The target was interleukin-6, an inflammatory cytokine, from the ground squirrel Spermophilus dauricus. Its site was a mostly helical surface, with a hydrophobic strip bordered by polar and charged residues.

The target sequence: MERISHVAVSENNLSLPKMTEKDGCFQTGYNRDNCPVRITSGLLEFQVYLRCIRNKFQEGNNRDRAEHVQFSSKALIEILKQEVKDPNKIVFPSPTANIHLLAKLESQNDWQKVMTMQLILSNFEDFLQFTLRAVRKA

The starting design, an 84-residue helical minibinder: NLLTPKEQREHKRNLIKYLINFIKALKKWIKLFRDESNGGGLSAEEVAELEEVERKAKKGVKKNKKELQKLKKIREKNAKAAAQ

The predicted pose of the binder on its target:
Amino acid sequence: MERISHVAVSENNLSLPKMTEKDGCFQTGYNRDNCPVRITSGLLEFQVYLRCIRNKFQEGNNRDRAEHVQFSSKALIEILKQEVKDPNKIVFPSPTANIHLLAKLESQNDWQKVMTMQLILSNFEDFLQFTLRAVRKA
Amino acid sequence: NLLTPKEQREHKRNLIKYLINFIKALKKWIKLFRDESNGGGLSAEEVAELEEVERKAKKGVKKNKKELQKLKKIREKNAKAAAQ
């Protein structure tokens, strides 16, 4: 008898931003044409996930922390936009894809929601660590 | 977009501090969230240590918000000049 497996959405459907050597932020120098664009685009993509995390808390310390993280990331986006030579290169999240993603995340059970939040925050920390390294090289 | 070399160095230094404090606060939250999810309670000492790191990070971010607002005013001035 076949059973339909309810697989955790966070494990199967997240394409979280990750910087690679091809972004031109780490090797022999900071690529002023590409690196600010890549970092800004990744931070914009994370904003969708950070809003989802904030919305899962009604009040209390975790709500405050989620809001702090969201605002801190928005402020960083504004700073980095000033280094972007060609704003047309910035990749903005698709509104339709975001609605679908948010609906999937909201449908998760409590355990899946916890695992998803941990995954998102861990990947966001990794992205910020790479951003810090890139800024030092700039 | 027209910063003196001194202003450029100051903004880079402030951005690095901002990122360091932001990352520290985020690491603290990830640890707290993971510890809560594993069913373990933190000792009073562990909670106090985590809260102290978080408090320092919030102070650092608040200081950097003033610098971010200065940068925003520079961008607004440059945009106004370019429109003329």
């Amino acid at each position: 008898m076949e059973r339909i497996s309810h697989v955790a959405v966070s494990e199967n459907n997240l394409s979280l931003p990750k910087m690679t050597e091809k972004d031109g932020c780490f090797q022999t120098g900071y690529n002023r044409d590409n690196c600010p664009v890549r970092i800004t685009s990744g931070l914009l993509e994370f904003q969708v996930y950070l809003r989802c995390i904030r919305n899962k808390f009604q009040e209390g310390n975790n709500r405050d922390r989620a809001e702090h993280v969201q605002f801190s990331s928005k402020a960083l986006i504004e700073i980095l936009k000033q280094e972007v030579k060609d704003p047309n290169k910035i990749v903005f999240p698709s509104p339709t894809a975001n609605i679908h993603l948010l609906a999937k995340l909201e449908s998760q059970n409590d355990w899946q929601k916890v695992m998803t939040m941990q995954l998102i925050l861990s990947n966001f920390e990794d992205f910020l660590q790479f951003t810090l390294r890139a800024v030092r090289k700039a | 977009n027209l910063l003196t070399p001194k202003e450029q160095r100051e903004h880079k230094r402030n951005l690095i501090k901002y990122l360091i404090n932001f990352i520290k606060a985020l690491k603290k939250w990830i640890k707290l969230f993971r510890d809560e999810s594993n069913g373990g309670g933190l000792s009073a000492e562990e909670v106090a240590e985590l809260e102290e790191v978080e408090r320092k990070a919030k102070k650092g971010v608040k200081k950097n918000k003033k610098e971010l607002q200065k940068l925003k005013k520079i961008r607004e001035k440059n945009a106004k000049a370019a429109a003329q």

All structures and outcomes here were computed rather than measured, so each verdict on binding is a prediction. Every step changed the best binder so far, which we will call the template.

We began with valine in place of Arg34, which grazed the target's Gln118 from helix 1, and histidine in place of Val61, which met its His68 from helix 2. This binder was predicted to roughly match the template and was not kept. Val34 leaned on Gln118 while His61 made no lasting contact, so a gain may have offset a loss.

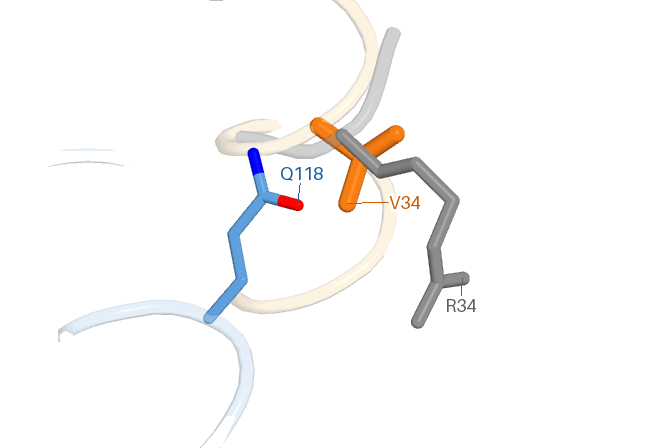
Valine (orange) in place of Arg34 (gray), with the target's Gln118 (blue). Throughout, dashed lines are the polar contacts of just the one model drawn; the text follows the consensus of the predictions, so the two can differ.

Next came tryptophan in place of Phe33, on helix 1 against the target's Phe57, Met117 and Gln118. In this model, the change appeared to improve binding, and it entered the template. Trp33 kept those partners, added Ile53, Lys56, Val114 and Leu121, and made a backbone hydrogen bond with Gln118. The larger ring probably filled this largely hydrophobic pocket more completely.

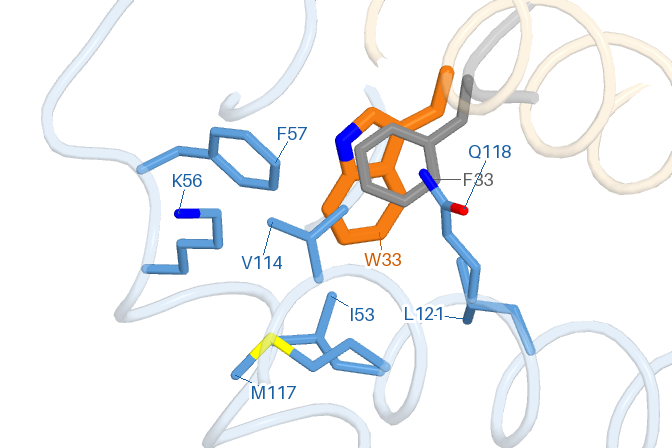
Tryptophan in place of Phe33, with the target's Ile53, Phe57, Met117 and Leu121.

Then came phenylalanine in place of Trp29, which hydrogen-bonded to the target's Asn62 and touched Arg65, Ala66, Val69 and Leu121. For predicted binding, this was neither gain nor loss, so tryptophan stayed. Phe29 exchanged the hydrogen bond and Val69 for the target's Ile53 and Phe57, apparently an even trade.

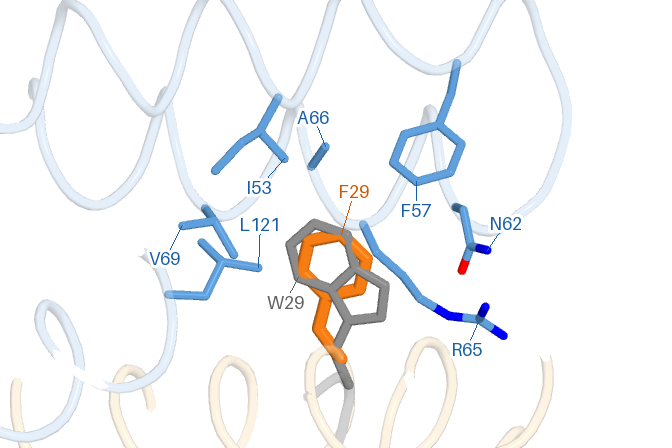
Phenylalanine in place of Trp29, with the target's Ile53, Phe57 and Asn62.

Another step paired that same change with lysine in place of Glu67, a helix 2 residue without a steady partner. The pair was classed as neutral for predicted affinity and dropped. The binder shifted and Lys67 reached the target's Glu2, but the binder's Glu54 lost its salt bridge to the target's Arg65.

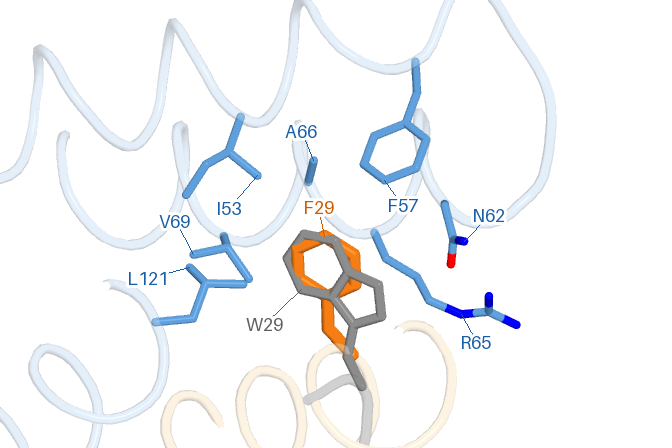
Phenylalanine in place of Trp29, with the target's Arg65, Ala66 and Leu121.

Helix 2 then received alanine in place of Val61, beside the target's His68, and arginine in place of Asn78, which had no lasting contact. The result was a stronger predicted binder, and both changes carried forward. Ala61 met the target's Phe71, the binder's Glu54 took up His68, and Arg78 stayed free. A smaller, helix-favoring alanine may have let the helix settle, but neither change was tested alone.

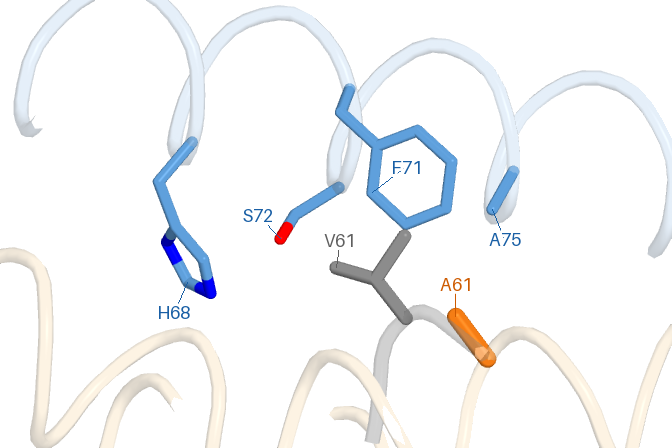
Alanine in place of Val61, with the target's His68 and Phe71.

Next were aspartate in place of Asn64, which touched the target's Ile79, and tyrosine in place of Leu68, which touched its Glu78, Ile79 and Gln82. This binder was predicted to underperform the template. Neither new residue held a steady contact, suggesting that this stretch of helix 2 had loosened.

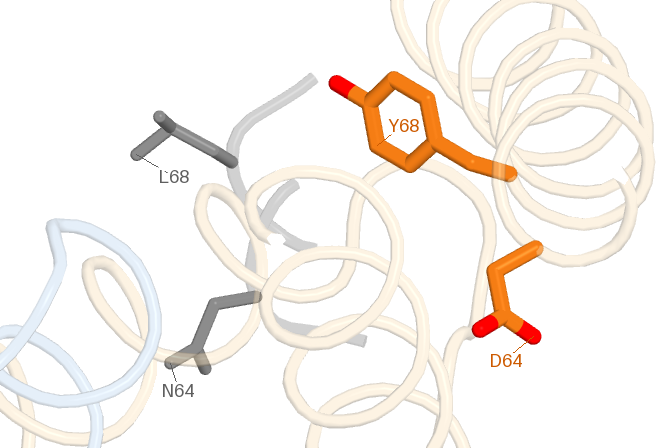
Aspartate in place of Asn64 and tyrosine in place of Leu68, with the old binder laid onto the new pose.

On helix 1 came proline in place of Leu19, which nestled among the target's Leu76, Thr131, Leu132 and Val135. In the model, this left the binder far worse at binding. Pro19 retained only Leu76 and Leu132, and the binder's Lys12 lost the target's Arg136. Proline cannot donate a backbone hydrogen bond, so it probably distorted the helix too.

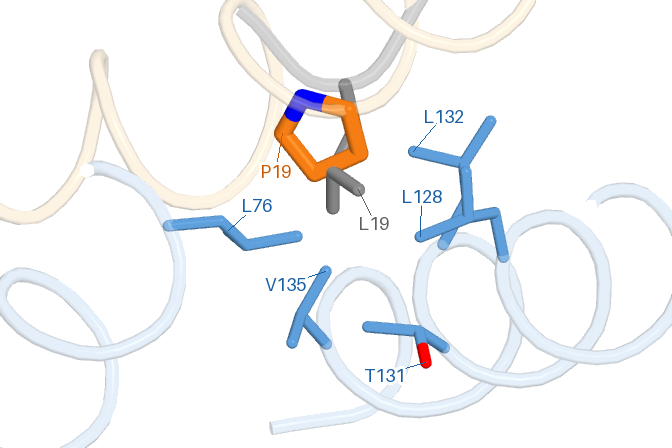
Proline in place of Leu19, with the target's Leu76, Thr131, Leu132 and Val135.

A turn away came phenylalanine in place of Leu15, which touched the target's Ile79 and Val135. For predicted binding, this was a setback. The ring added the target's Leu76 and Leu80, but the binder's Ile16 and Leu19 lost hold of the target's Leu132 and Val135, respectively. Its bulk may have displaced those neighbors.

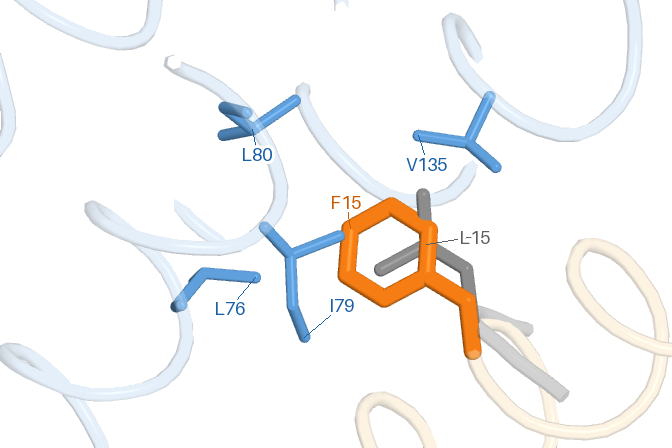
Phenylalanine in place of Leu15, with the target's Leu76, Ile79, Leu80 and Val135.

The following step put tryptophan in place of Arg34, which by now rested against the target's Gln118 and hydrogen-bonded to Ser122. The prediction classed it as affinity-reducing. Trp34 reached the target's Trp111, Val114 and Met115, but the Ser122 bond vanished, as did the bond from the binder's Ser37 to Gln118. The added hydrophobic contact apparently did not repay those losses.

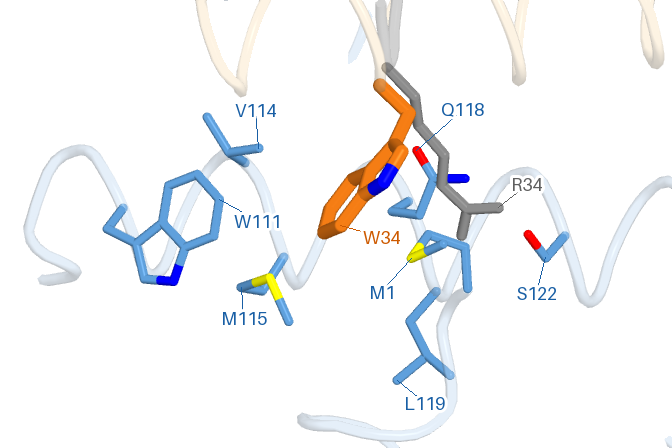
Tryptophan in place of Arg34, with the target's Trp111, Met115, Gln118 and Ser122.

Tyrosine in place of Leu68 then returned alone, facing the target's Glu78, Ile79 and Gln82. The binder ended up weaker in the prediction. Tyr68 kept those partners and even hydrogen-bonded to Gln82 and the Glu78 backbone, so local contacts did not explain the result. Elsewhere, the binder's Phe22 lost the target's Leu76.

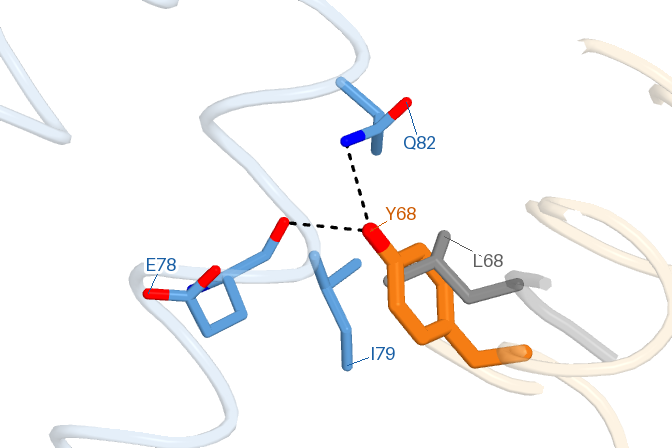
Tyrosine in place of Leu68, with the target's Glu78, Ile79 and Gln82.

Then came arginine in place of both Lys12 and Tyr18 on helix 1. The lysine hydrogen-bonded to the target's backbone at Arg136 and Ala138, and the tyrosine did so at Ser72 while touching Leu76. This binder was predicted to fall short of the template. Arg12 merely touched the target's Ala138, and Arg18 its Ile79. Losing the backbone bonds probably mattered, though neither change was isolated.

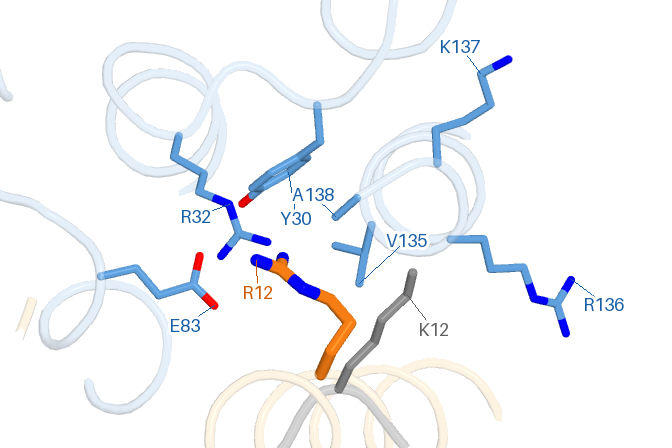
Arginine in place of Lys12, with the target's Val135, Arg136 and Ala138.

Another step combined lysine in place of Ser37, which hydrogen-bonded to the target's Gln118, with glutamine in place of Leu68, against its Glu78, Ile79 and Gln82. Modelled binding appeared worse. Lys37 traded the bond for contact with the target's Val114, and Gln68 kept only Ile79. Either loss could have been responsible.

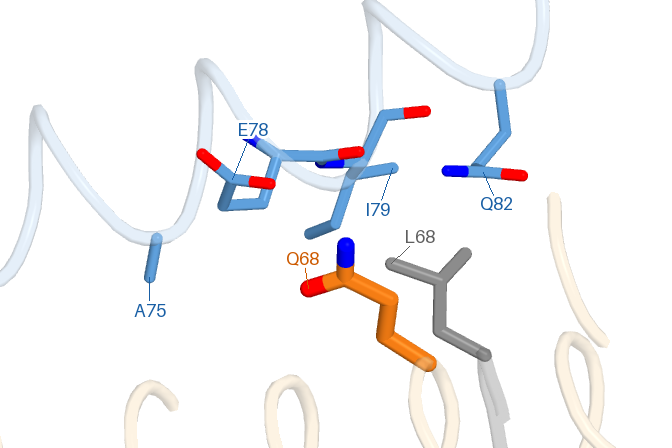
Glutamine in place of Leu68, with the target's Glu78, Ile79 and Gln82.

Phenylalanine in place of Trp29 came up again, now alongside Ala61 and Arg78, with the tryptophan still bonded to the target's Asn62. Predicted binding improved, and the change joined the template. Phe29 lost the hydrogen bond but kept all the old partners, including Val69, while the binder's Glu51 and Glu54 formed salt bridges with the target's Arg65. This previously neutral change seemed to depend on its surroundings.

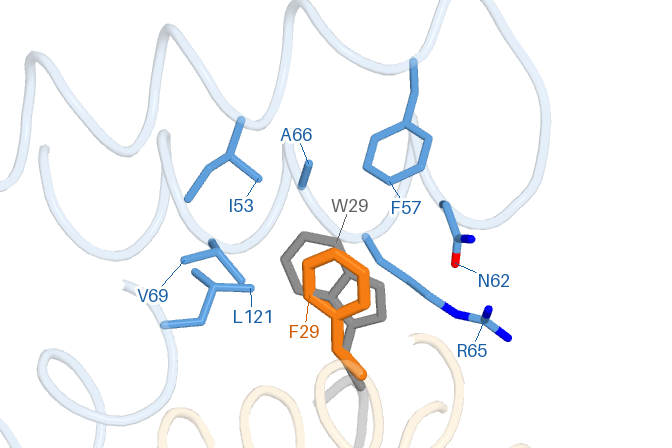
Phenylalanine in place of Trp29, with the target's Asn62, Arg65 and Val69.

Next were tyrosine in place of Phe29, in that same pocket, and methionine in place of Lys58, on helix 2 against the target's His68. The pair was predicted to be strongly affinity-reducing. Tyr29 hydrogen-bonded to His68 but left the target's Asn62, Ala66 and Leu121, and Met58 disengaged. The hydroxyl may have drawn the ring out of its pocket, although methionine could have shared the blame.

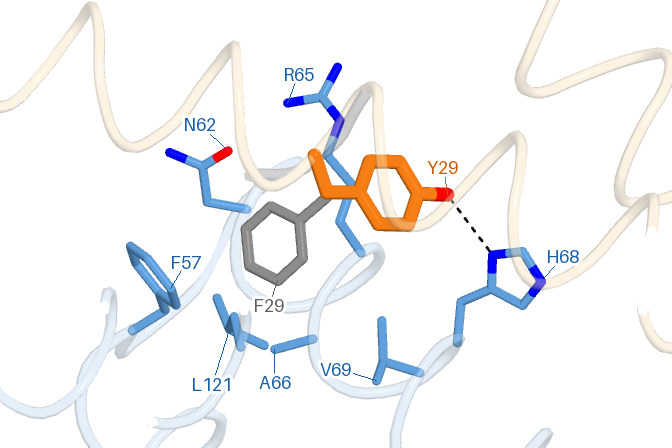
Tyrosine in place of Phe29, with the target's Arg65, His68, Val69 and Leu121.

Helix 1 then received serine in place of Glu36, which hydrogen-bonded to the target's Asn62. The design was expected to bind much like the template, which stayed. Ser36 found no steady partner, suggesting that the bond was dispensable.

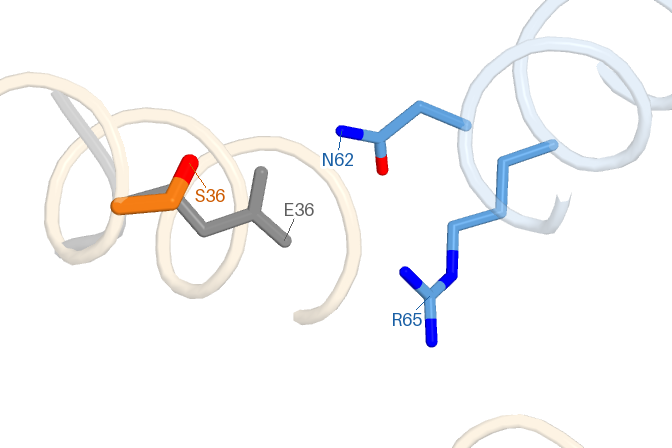
Serine in place of Glu36, with the target's Asn62 and Arg65.

Then came methionine in place of Lys27, salt-bridged to the target's Glu125, and asparagine in place of Lys58, beside its His68. This binder roughly matched the template in predicted binding and was set aside. Both residues still touched their partners, so the lost salt bridge may have contributed little.

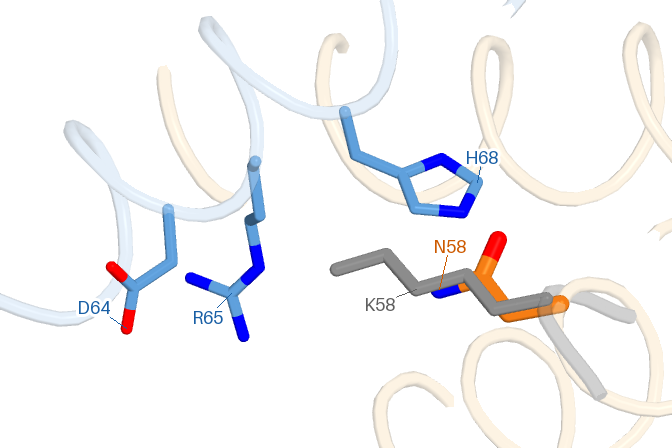
Asparagine in place of Lys58, with the target's Asp64, Arg65 and His68.

Another step put leucine in place of Glu36, the partner of the target's Asn62. In this model, binding became far worse. Leu36 met the target's Phe57, while the binder's Leu26 lost the target's Val69 and Leu121. Since serine had shed the hydrogen bond harmlessly, leucine's new hydrophobic contact more likely pulled helix 1 out of position.

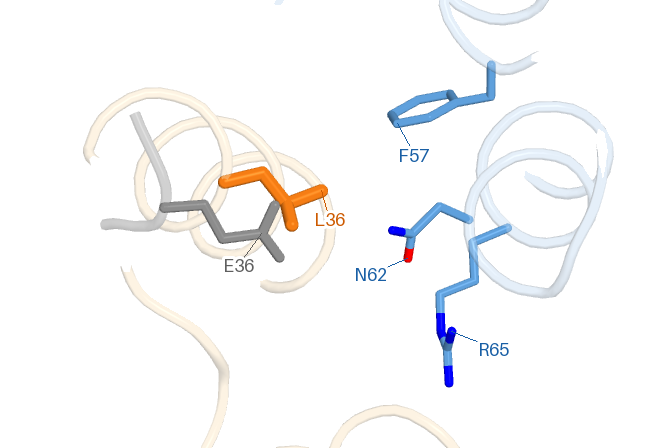
Leucine in place of Glu36, with the target's Phe57, Asn62 and Arg65.

Nearby came glutamine in place of Leu32, which only brushed the target's Arg65. For predicted binding, this was a move backward. Gln32 engaged Arg65 more fully, but the binder shifted, its Arg34 losing the target's Gln118 and Ser122 and its Glu51 losing the Arg65 salt bridge. Those losses probably outweighed the local gain.

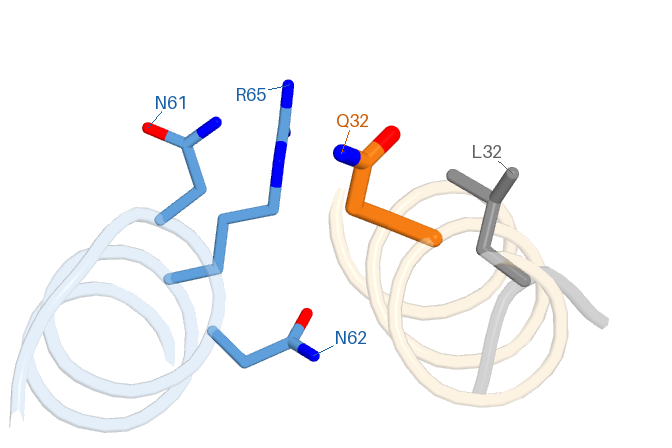
Glutamine in place of Leu32, with the target's Asn61, Asn62 and Arg65.

The best design overall carried phenylalanine in place of Trp29, tryptophan in place of Phe33, alanine in place of Val61 and arginine in place of Asn78. It was predicted to bind far better than the start, with a confidently modelled interface.

Its sequence: NLLTPKEQREHKRNLIKYLINFIKALKKFIKLWRDESNGGGLSAEEVAELEEVERKAKKGAKKNKKELQKLKKIREKRAKAAAQ

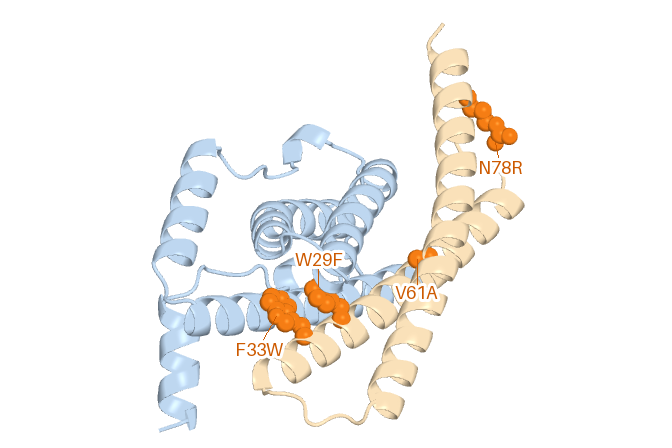
The final complex, with the target pale blue, the binder pale orange and side chains that differ from the start as orange spheres.

So what did this target want? The predictions favored an unbroken helix laying Leu15, Ile16, Leu19, Phe22, Ile23 and Leu26 along the target's hydrophobic strip. Ring size had to suit the pocket: tryptophan at binder position 33 and, once Ala61 and Arg78 were present, phenylalanine at 29. Leucine beat each alternative tried at 15, 19, 32 and 68.

Around that core, the favored binder kept hydrogen bonds from Lys12, Tyr18, Arg34 and Ser37, and offered Glu51 and Glu54 to the target's Arg65. Binder position 36 did best with a polar side chain, whether glutamate or serine. The predictions argued against proline within the binding helix, bulky hydrophobic residues at 34 or 36, and tyrosine at 29 paired with methionine at 58. Extra contacts at one position were often a poor bargain when they unseated residues elsewhere.